Q: An arginine on a helix of the target, the putative HTH-type transcriptional regulator YwnA from Bacillota, faces both helices of a 63-residue minibinder. These are the sequences.

Target: MRINTKFPMAIHILAVAALNEDETMPSTSELIAKSVGTNPVVVRRLSSQLKTAGLICASPGVAGLSLAKDAKEISLLDIYKAVREKDEVIFDVHQNPSEKCWVGHNIQDALETPLTEAQKALENSLDSYSLYDVAAEIRRRAGRE

Starting binder: SREEIRRAIRIIKRITKYLEKIQYELYKENGGGSAETRRKMARIEDMLYKLDELLEILEEMLQ

Predicted starting complex, target first:
Amino acid sequence: MRINTKFPMAIHILAVAALNEDETMPSTSELIAKSVGTNPVVVRRLSSQLKTAGLICASPGVAGLSLAKDAKEISLLDIYKAVREKDEVIFDVHQNPSEKCWVGHNIQDALETPLTEAQKALENSLDSYSLYDVAAEIRRRAGRE
Amino acid sequence: SREEIRRAIRIIKRITKYLEKIQYELYKENGGGSAETRRKMARIEDMLYKLDELLEILEEMLQ
Repeated sequence: MRINTKFPMAIHILAVAALNEDETMPSTSELIAKSVGTNPVVVRRLSSQLKTAGLICASPGVAGLSLAKDAKEISLLDIYKAVREKDEVIFDVHQNPSEKCWVGHNIQDALETPLTEAQKALENSLDSYSLYDVAAEIRRRAGRE
Repeated sequence: SREEIRRAIRIIKRITKYLEKIQYELYKENGGGSAETRRKMARIEDMLYKLDELLEILEEMLQ
């Protein structure tokens, strides 16, 4: 599954953990999967990546997930990095262009700067928002402030 | 062999689905109300994560 699909789902999982802080009700992978609109295997695989990254932990004796640190200290960039594959970027340059065509010969190098700058702009934007910001917006829209 | 690995993957996926059903039925009983029921659900949840780890290992072996 590519980062463009993983990333919003990972935020959704973390938002459930953040918004469920005071509840003792179970937040199983099955129940979270119903909220996300995906299957439980996807939720468990993403949750494992988030746990490895130090963003969530399991609550002993309760089927639920807890934030491992304050939601204000979790940027959207932290979440993006936690669930991306090693060195994954939003736009992959196509491979094996024709070396015999002057356009194909040069296209990969010509794309390097604009796509690198686009990736950096994406990451800078994600770093300016926290999980707390997302959770607060959800509370506001749901009238649960 | 690769065929034995594929068979193991199918079996584990089936077990995973059954455990998910059992856990959800426990939740529907009293909405997961009793402490005992919540502990059972938590143990099943832990097993589901372990089965998924095993599936990842087996899937990697097929690559």

How does the binder meet that arginine?

A: Target Arg44 forms salt bridges with binder Glu20 and Asp52 and lies against binder Leu48 and Tyr49. Next door, target Arg45 pairs with binder Glu56 and Glu59. All structures and outcomes here are computed, and none is measured.

Q: Each step mutates the current lead binder. What does arginine in place of Glu56 do?

A: It comes out far behind in the prediction. The second helix loses a salt bridge to target Arg45, the new arginine hardly reaches that residue, and the binder shifts. Repulsion between positive charges is the likely cause.

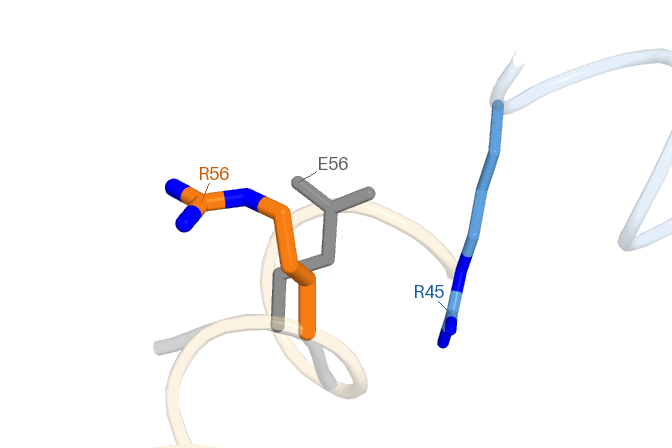
Arginine in place of Glu56 near target Arg45, with the old side chain gray, the new one orange and target residues blue. The close-ups each come from a single predicted structure, whose polar contacts are dashed; the description keeps to bonds found in a majority of the models.

Q: And threonine in place of Asp52?

A: This comes out ahead and becomes the current lead. The salt bridge to target Arg44 gives way to a hydrogen bond, and threonine rests against both Arg44 and Arg45. Its hydroxyl and methyl groups may suit arginines, which have polar tips and greasy stems.

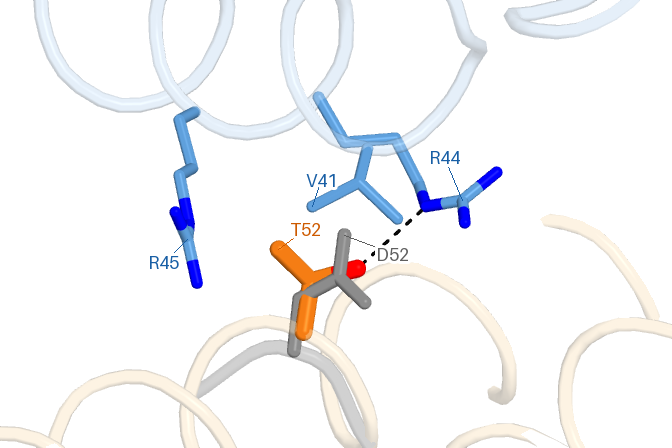
Threonine in place of Asp52, with target Val41, Arg44 and Arg45.

Q: What about histidine in place of Tyr24, proline in place of Gly32 and methionine in place of Glu56?

A: The prediction puts the trio ahead, and all are kept. On the first helix, His24 hydrogen-bonds to target Glu30, where tyrosine leaned on target Lys34. In the loop, Pro32 gains contact with target Met25. Met56 trades a salt bridge for packing against target Arg45 and Ser48. Binder Glu20 also leaves the like-charged target Glu30. The credit cannot be divided.

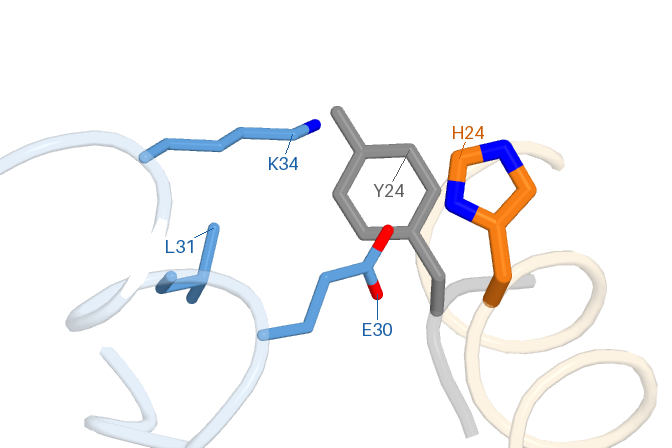
Histidine in place of Tyr24, with target Glu30, Leu31 and Lys34.

Q: Asparagine in place of Ser34?

A: It comes out about level and is not kept. Neither side chain makes steady target contact from this loop position.

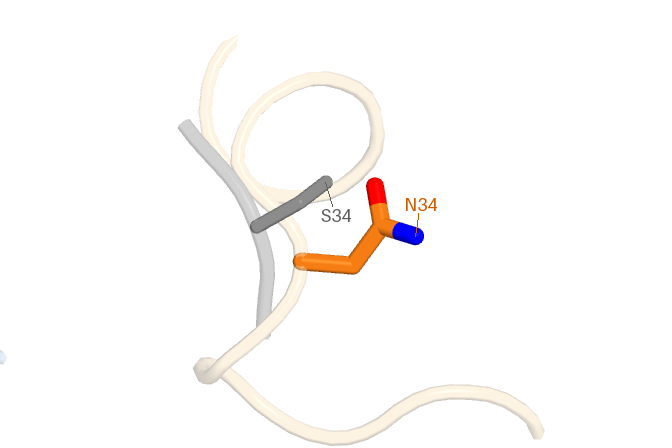
Asparagine in place of Ser34, with no target residue close enough to draw.

Q: How about phenylalanine in place of Met41, arginine in place of Tyr49, leucine in place of Met56 and aspartate in place of Glu59?

A: These fall far behind, with no reliable binding arrangement predicted. In the lead, Met41 covers target Pro26, Tyr49 hydrogen-bonds to target Ser47, and the other two engage target Arg45. A positive charge beside target Arg44 is one possible culprit.

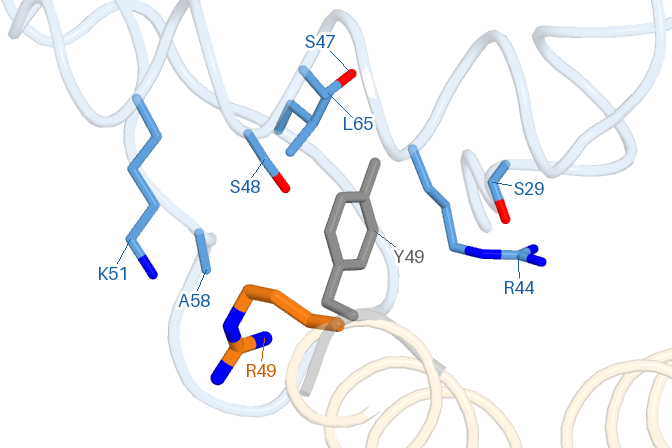
Arginine in place of Tyr49, overlaid on the lead's pose, with target residues including Arg44, Ser47 and Lys51.

Q: Alanine in place of Ile22?

A: The prediction hardly moves, and Ile22 stays. This first-helix position has no lasting hold on the target either way.

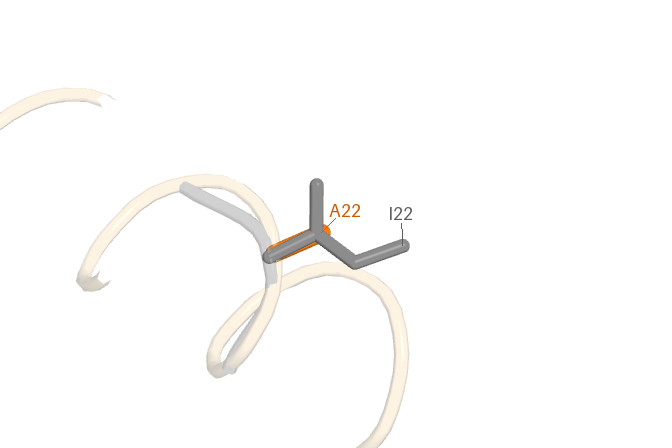
Alanine in place of Ile22, with no target residue near enough to show.

Q: What follows from proline in place of Ala35, alanine in place of Glu36, aspartate in place of Glu53 and alanine in place of Ile57?

A: The set comes out ahead and is now the current lead. Only Asp53 touches the target, hydrogen-bonding to Ser48 where glutamate paired with Lys51. Binder Glu20 also settles against target Arg44. The other mutations might help the second helix itself, with proline suiting its start, but none is tested alone.

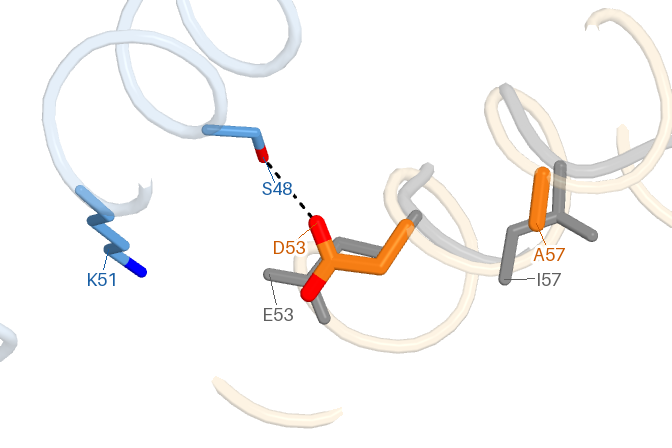
Aspartate in place of Glu53 and alanine in place of Ile57, with target Ser48 and Lys51.

Q: And asparagine in place of Ser34 on this lead?

A: Again the result is roughly even, and serine stays. The position remains off the interface, although binder Ala42 and Glu45 lose some packing.

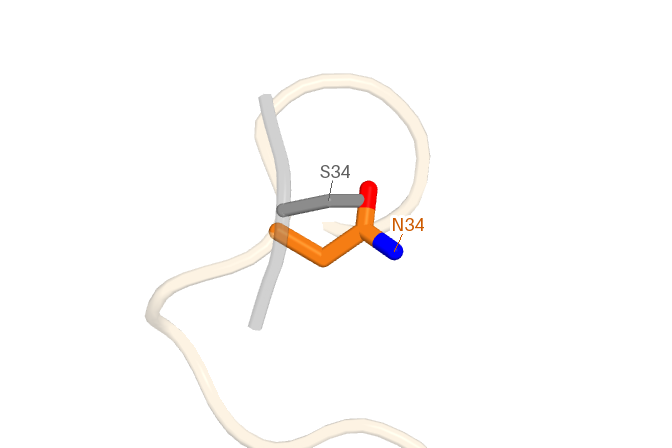
Asparagine in place of Ser34, with no target residue within drawing range.

Q: Aspartate in place of Glu20, methionine in place of both Leu48 and Tyr49, and serine in place of Glu59?

A: This variant lands far behind. Asp20 keeps the salt bridge to target Arg44 without the packing, while Met48 still lies against it. Met49 cannot replace the tyrosine's hydrogen bond to target Ser47, and Ser59 lets go of target Arg45. Binder Thr52 loses its hydrogen bond too, so the cost may be cumulative.

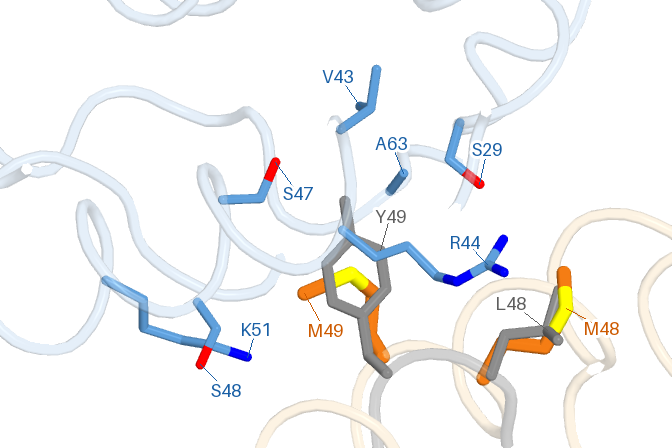
Methionine in place of Tyr49 and Leu48, with target residues including Arg44, Ser47 and Lys51.

Q: What of valine in place of Pro32, lysine in place of Met41, glutamine in place of Leu55 and aspartate in place of Glu59?

A: The prediction leaves them well behind. Packing on target Met25, Pro26 and Arg45 fades at binder positions 32, 41 and 55 respectively. Asp59 keeps its salt bridge, so lost nonpolar contact seems the likelier explanation.

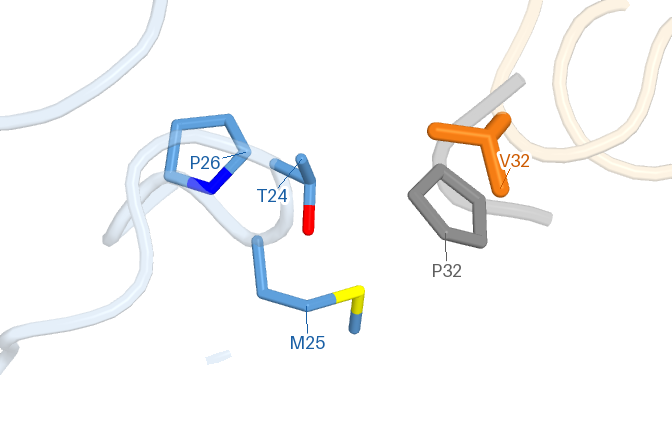
Valine in place of Pro32, with target Thr24, Met25 and Pro26.

Q: Phenylalanine in place of Tyr27, glycine in place of Pro32, arginine in place of Glu45 and lysine in place of Glu59?

A: They come out far behind, and no dependable complex emerges. The lead's Glu45 hydrogen-bonds to the backbone and side chain of target Ser29, a role arginine is poorly suited to. Lys59 would bring positive charge to target Arg45. Packing on target Leu31 and Met25, from binder positions 27 and 32, is also at stake.

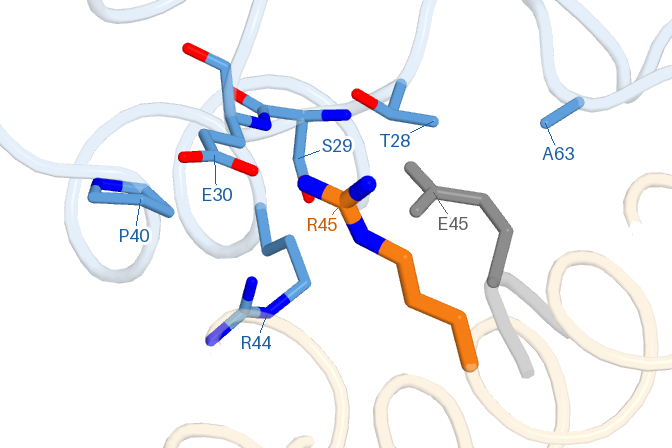
Arginine in place of Glu45, overlaid on the lead's pose, with target residues including Thr28, Ser29 and Arg44.

Q: Glutamine in place of Glu20, isoleucine in place of Gln23, methionine in place of Arg38 and glycine in place of Tyr49?

A: This set trails by a wide margin, with its placement uncertain. It removes a charge and an aromatic ring from beside target Arg44, and alters the residues resting on target Thr28 and Pro26. Glycine may also loosen the second helix.

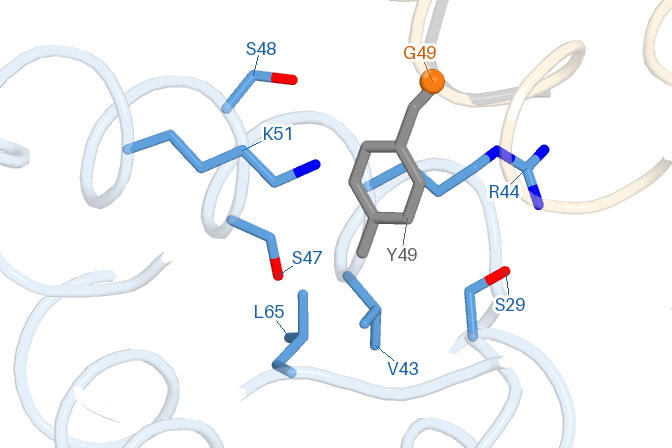
Glycine in place of Tyr49, overlaid on the lead's pose, with target residues including Arg44, Ser47 and Lys51.

Q: Valine in place of Ile22, tyrosine in place of His24 and glutamate in place of Asp53?

A: The variant comes out a long way behind. Tyr24 spreads over target Glu30, Leu31 and Lys34 but lacks histidine's hydrogen bond, and Glu53 only grazes target Ser48 and Lys51. Val22 stays clear of the target. Well-placed hydrogen bonds may matter more here than broad contact.

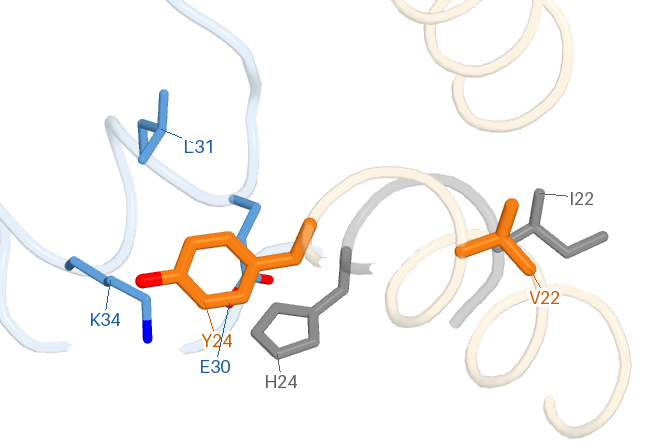
Tyrosine in place of His24 and valine in place of Ile22, with target Glu30, Leu31 and Lys34.

Q: Glycine in place of His24, tyrosine in place of Pro32, histidine in place of Arg38 and aspartate in place of Leu55?

A: The prediction places these far behind. Tyr32 and His38 still meet target Met25 and Pro26, and Asp55 gains a salt bridge to target Arg45. However, Gly24 abandons target Glu30 and binder Tyr27 slips off target Leu31, which suggests a looser first helix.

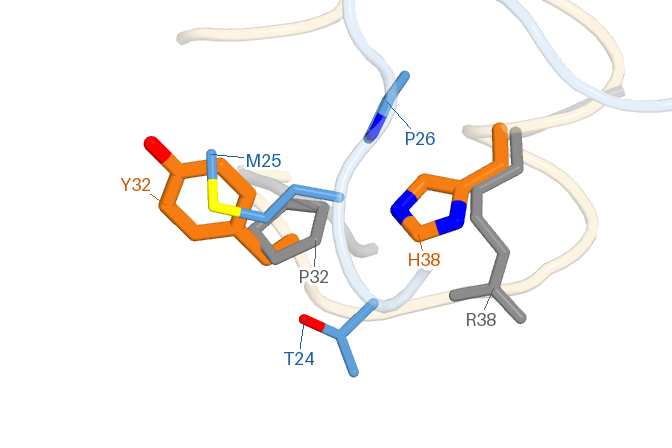
Histidine in place of Arg38 and tyrosine in place of Pro32, with target Thr24, Met25 and Pro26.

Q: Methionine in place of Tyr27, asparagine in place of Glu45, lysine in place of Tyr49 and aspartate in place of Glu59?

A: Far behind is where they land, without a trustworthy predicted position. The side chains facing target Leu31, Ser29, Ser47 and Arg45 all change at once. Asparagine may be too short for Ser29, and lysine may repel target Arg44 and Lys51.

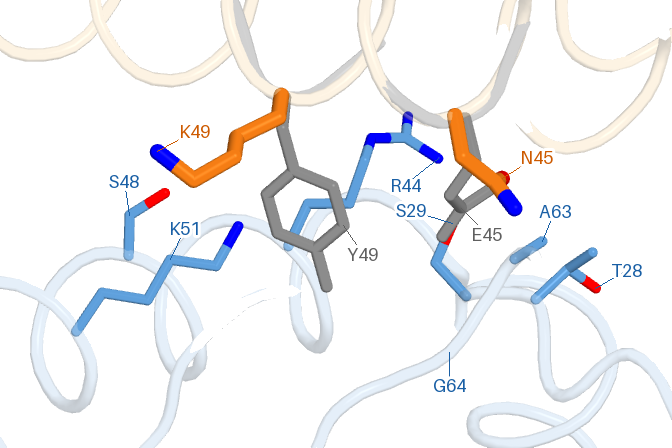
Lysine in place of Tyr49 and asparagine in place of Glu45, overlaid on the lead's pose, with target residues including Ser29, Arg44 and Lys51.

Q: Aspartate in place of Thr16, isoleucine in place of Glu20 and tyrosine in place of His24?

A: This comes out behind. Asp16, where threonine only brushed target Arg44, takes over the salt bridge, while Ile20 lies against target Glu30 and Pro40. Tyr24 finds no steady partner, and packing on target Leu31 and Met25 disappears. The new ion pair apparently falls short of compensating.

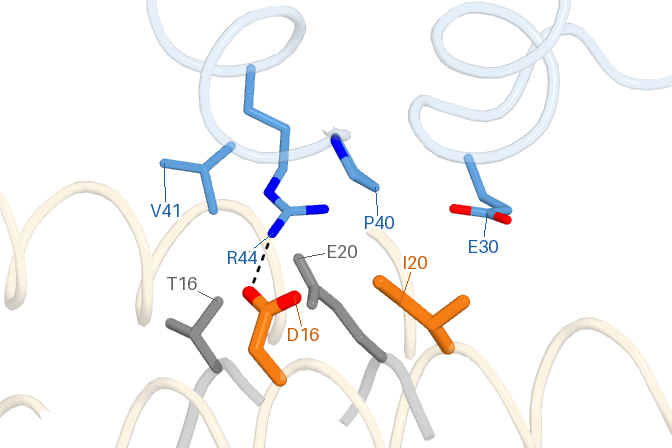
Isoleucine in place of Glu20 and aspartate in place of Thr16, with target Glu30, Pro40, Val41 and Arg44.

Q: Tyrosine in place of Glu20, by itself?

A: It drops far behind in the prediction. The salt bridge to target Arg44 goes, and the ring sits against target Glu30 and Pro40. Binder Gln23, His24 and Tyr27 all lose packing, so its bulk may push the first helix away.

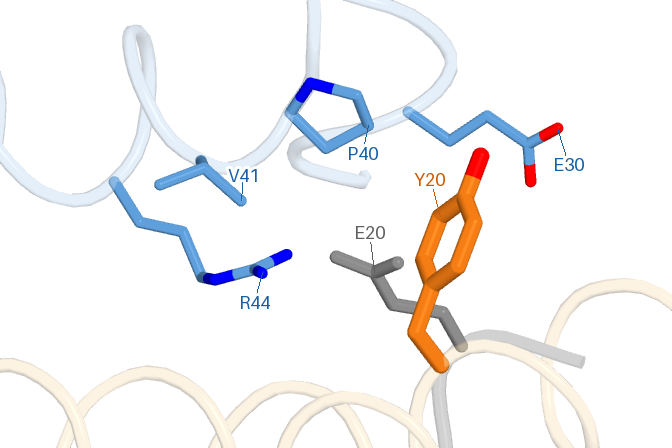
Tyrosine in place of Glu20, with target Glu30, Pro40, Val41 and Arg44.

Q: Alanine in place of both Ile15 and Lys40, with aspartate in place of Glu45?

A: The combination finishes far behind. Neither alanine position touches the target. Asp45 keeps the hydrogen bonds to target Ser29 but misses target Ala63, while binder Tyr49 loses its bond to target Ser47. The shorter acid may pull the helix out of position, or the alanines may weaken the fold.

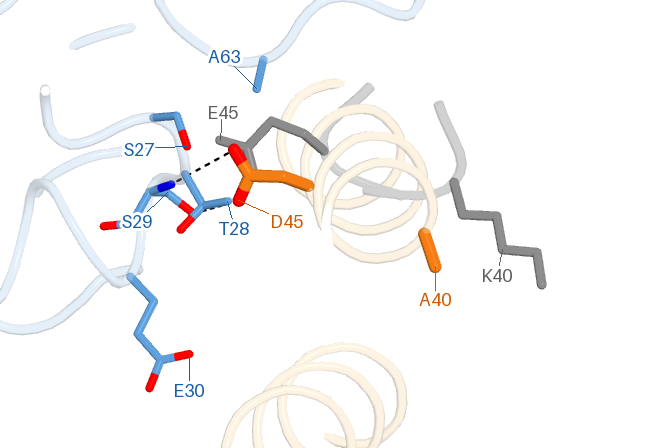
Aspartate in place of Glu45 and alanine in place of Lys40, with target residues including Thr28, Ser29 and Ala63.

Q: Which design is best overall?

A: The lead from the seventh step comes out far ahead of the start, with a confidently predicted interface. It carries His24, Pro32, Pro35, Ala36, Thr52, Asp53, Met56 and Ala57.

Its sequence is: SREEIRRAIRIIKRITKYLEKIQHELYKENGPGSPATRRKMARIEDMLYKLTDLLMALEEMLQ

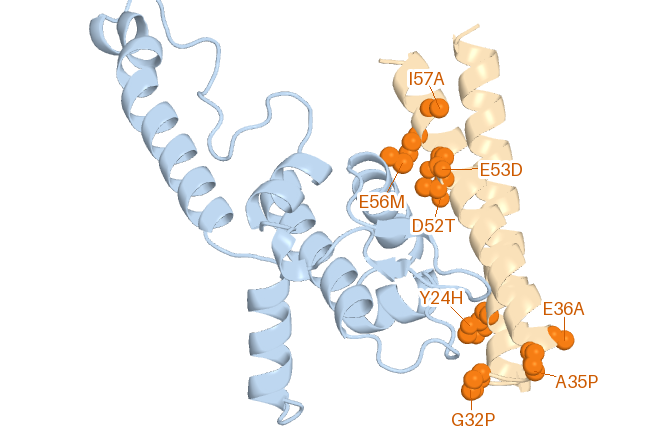
The whole final complex, target pale blue and binder pale orange, with side chains that differ from the start as orange spheres.

Q: What does this target want from a binder?

A: The predictions favor surrounding its arginines with both acids and packing side chains. Binder Glu20, Leu48, Tyr49 and Thr52 meet target Arg44, while binder Thr52, Leu55, Met56 and Glu59 meet target Arg45. Single mutations support threonine over aspartate at position 52 and warn against tyrosine at 20 or arginine at 56.

Grouped mutations suggest the rest less firmly. The predictions favor hydrogen bonds from binder His24, Glu45, Tyr49 and Asp53 to target Glu30, Ser29, Ser47 and Ser48 respectively, plus nonpolar cover from binder Tyr27, Pro32 and Met41 on target Leu31, Met25 and Pro26. They argue against positive charge near the arginines, shortening Glu45, and giving up packing or hydrogen bonds just to add a salt bridge.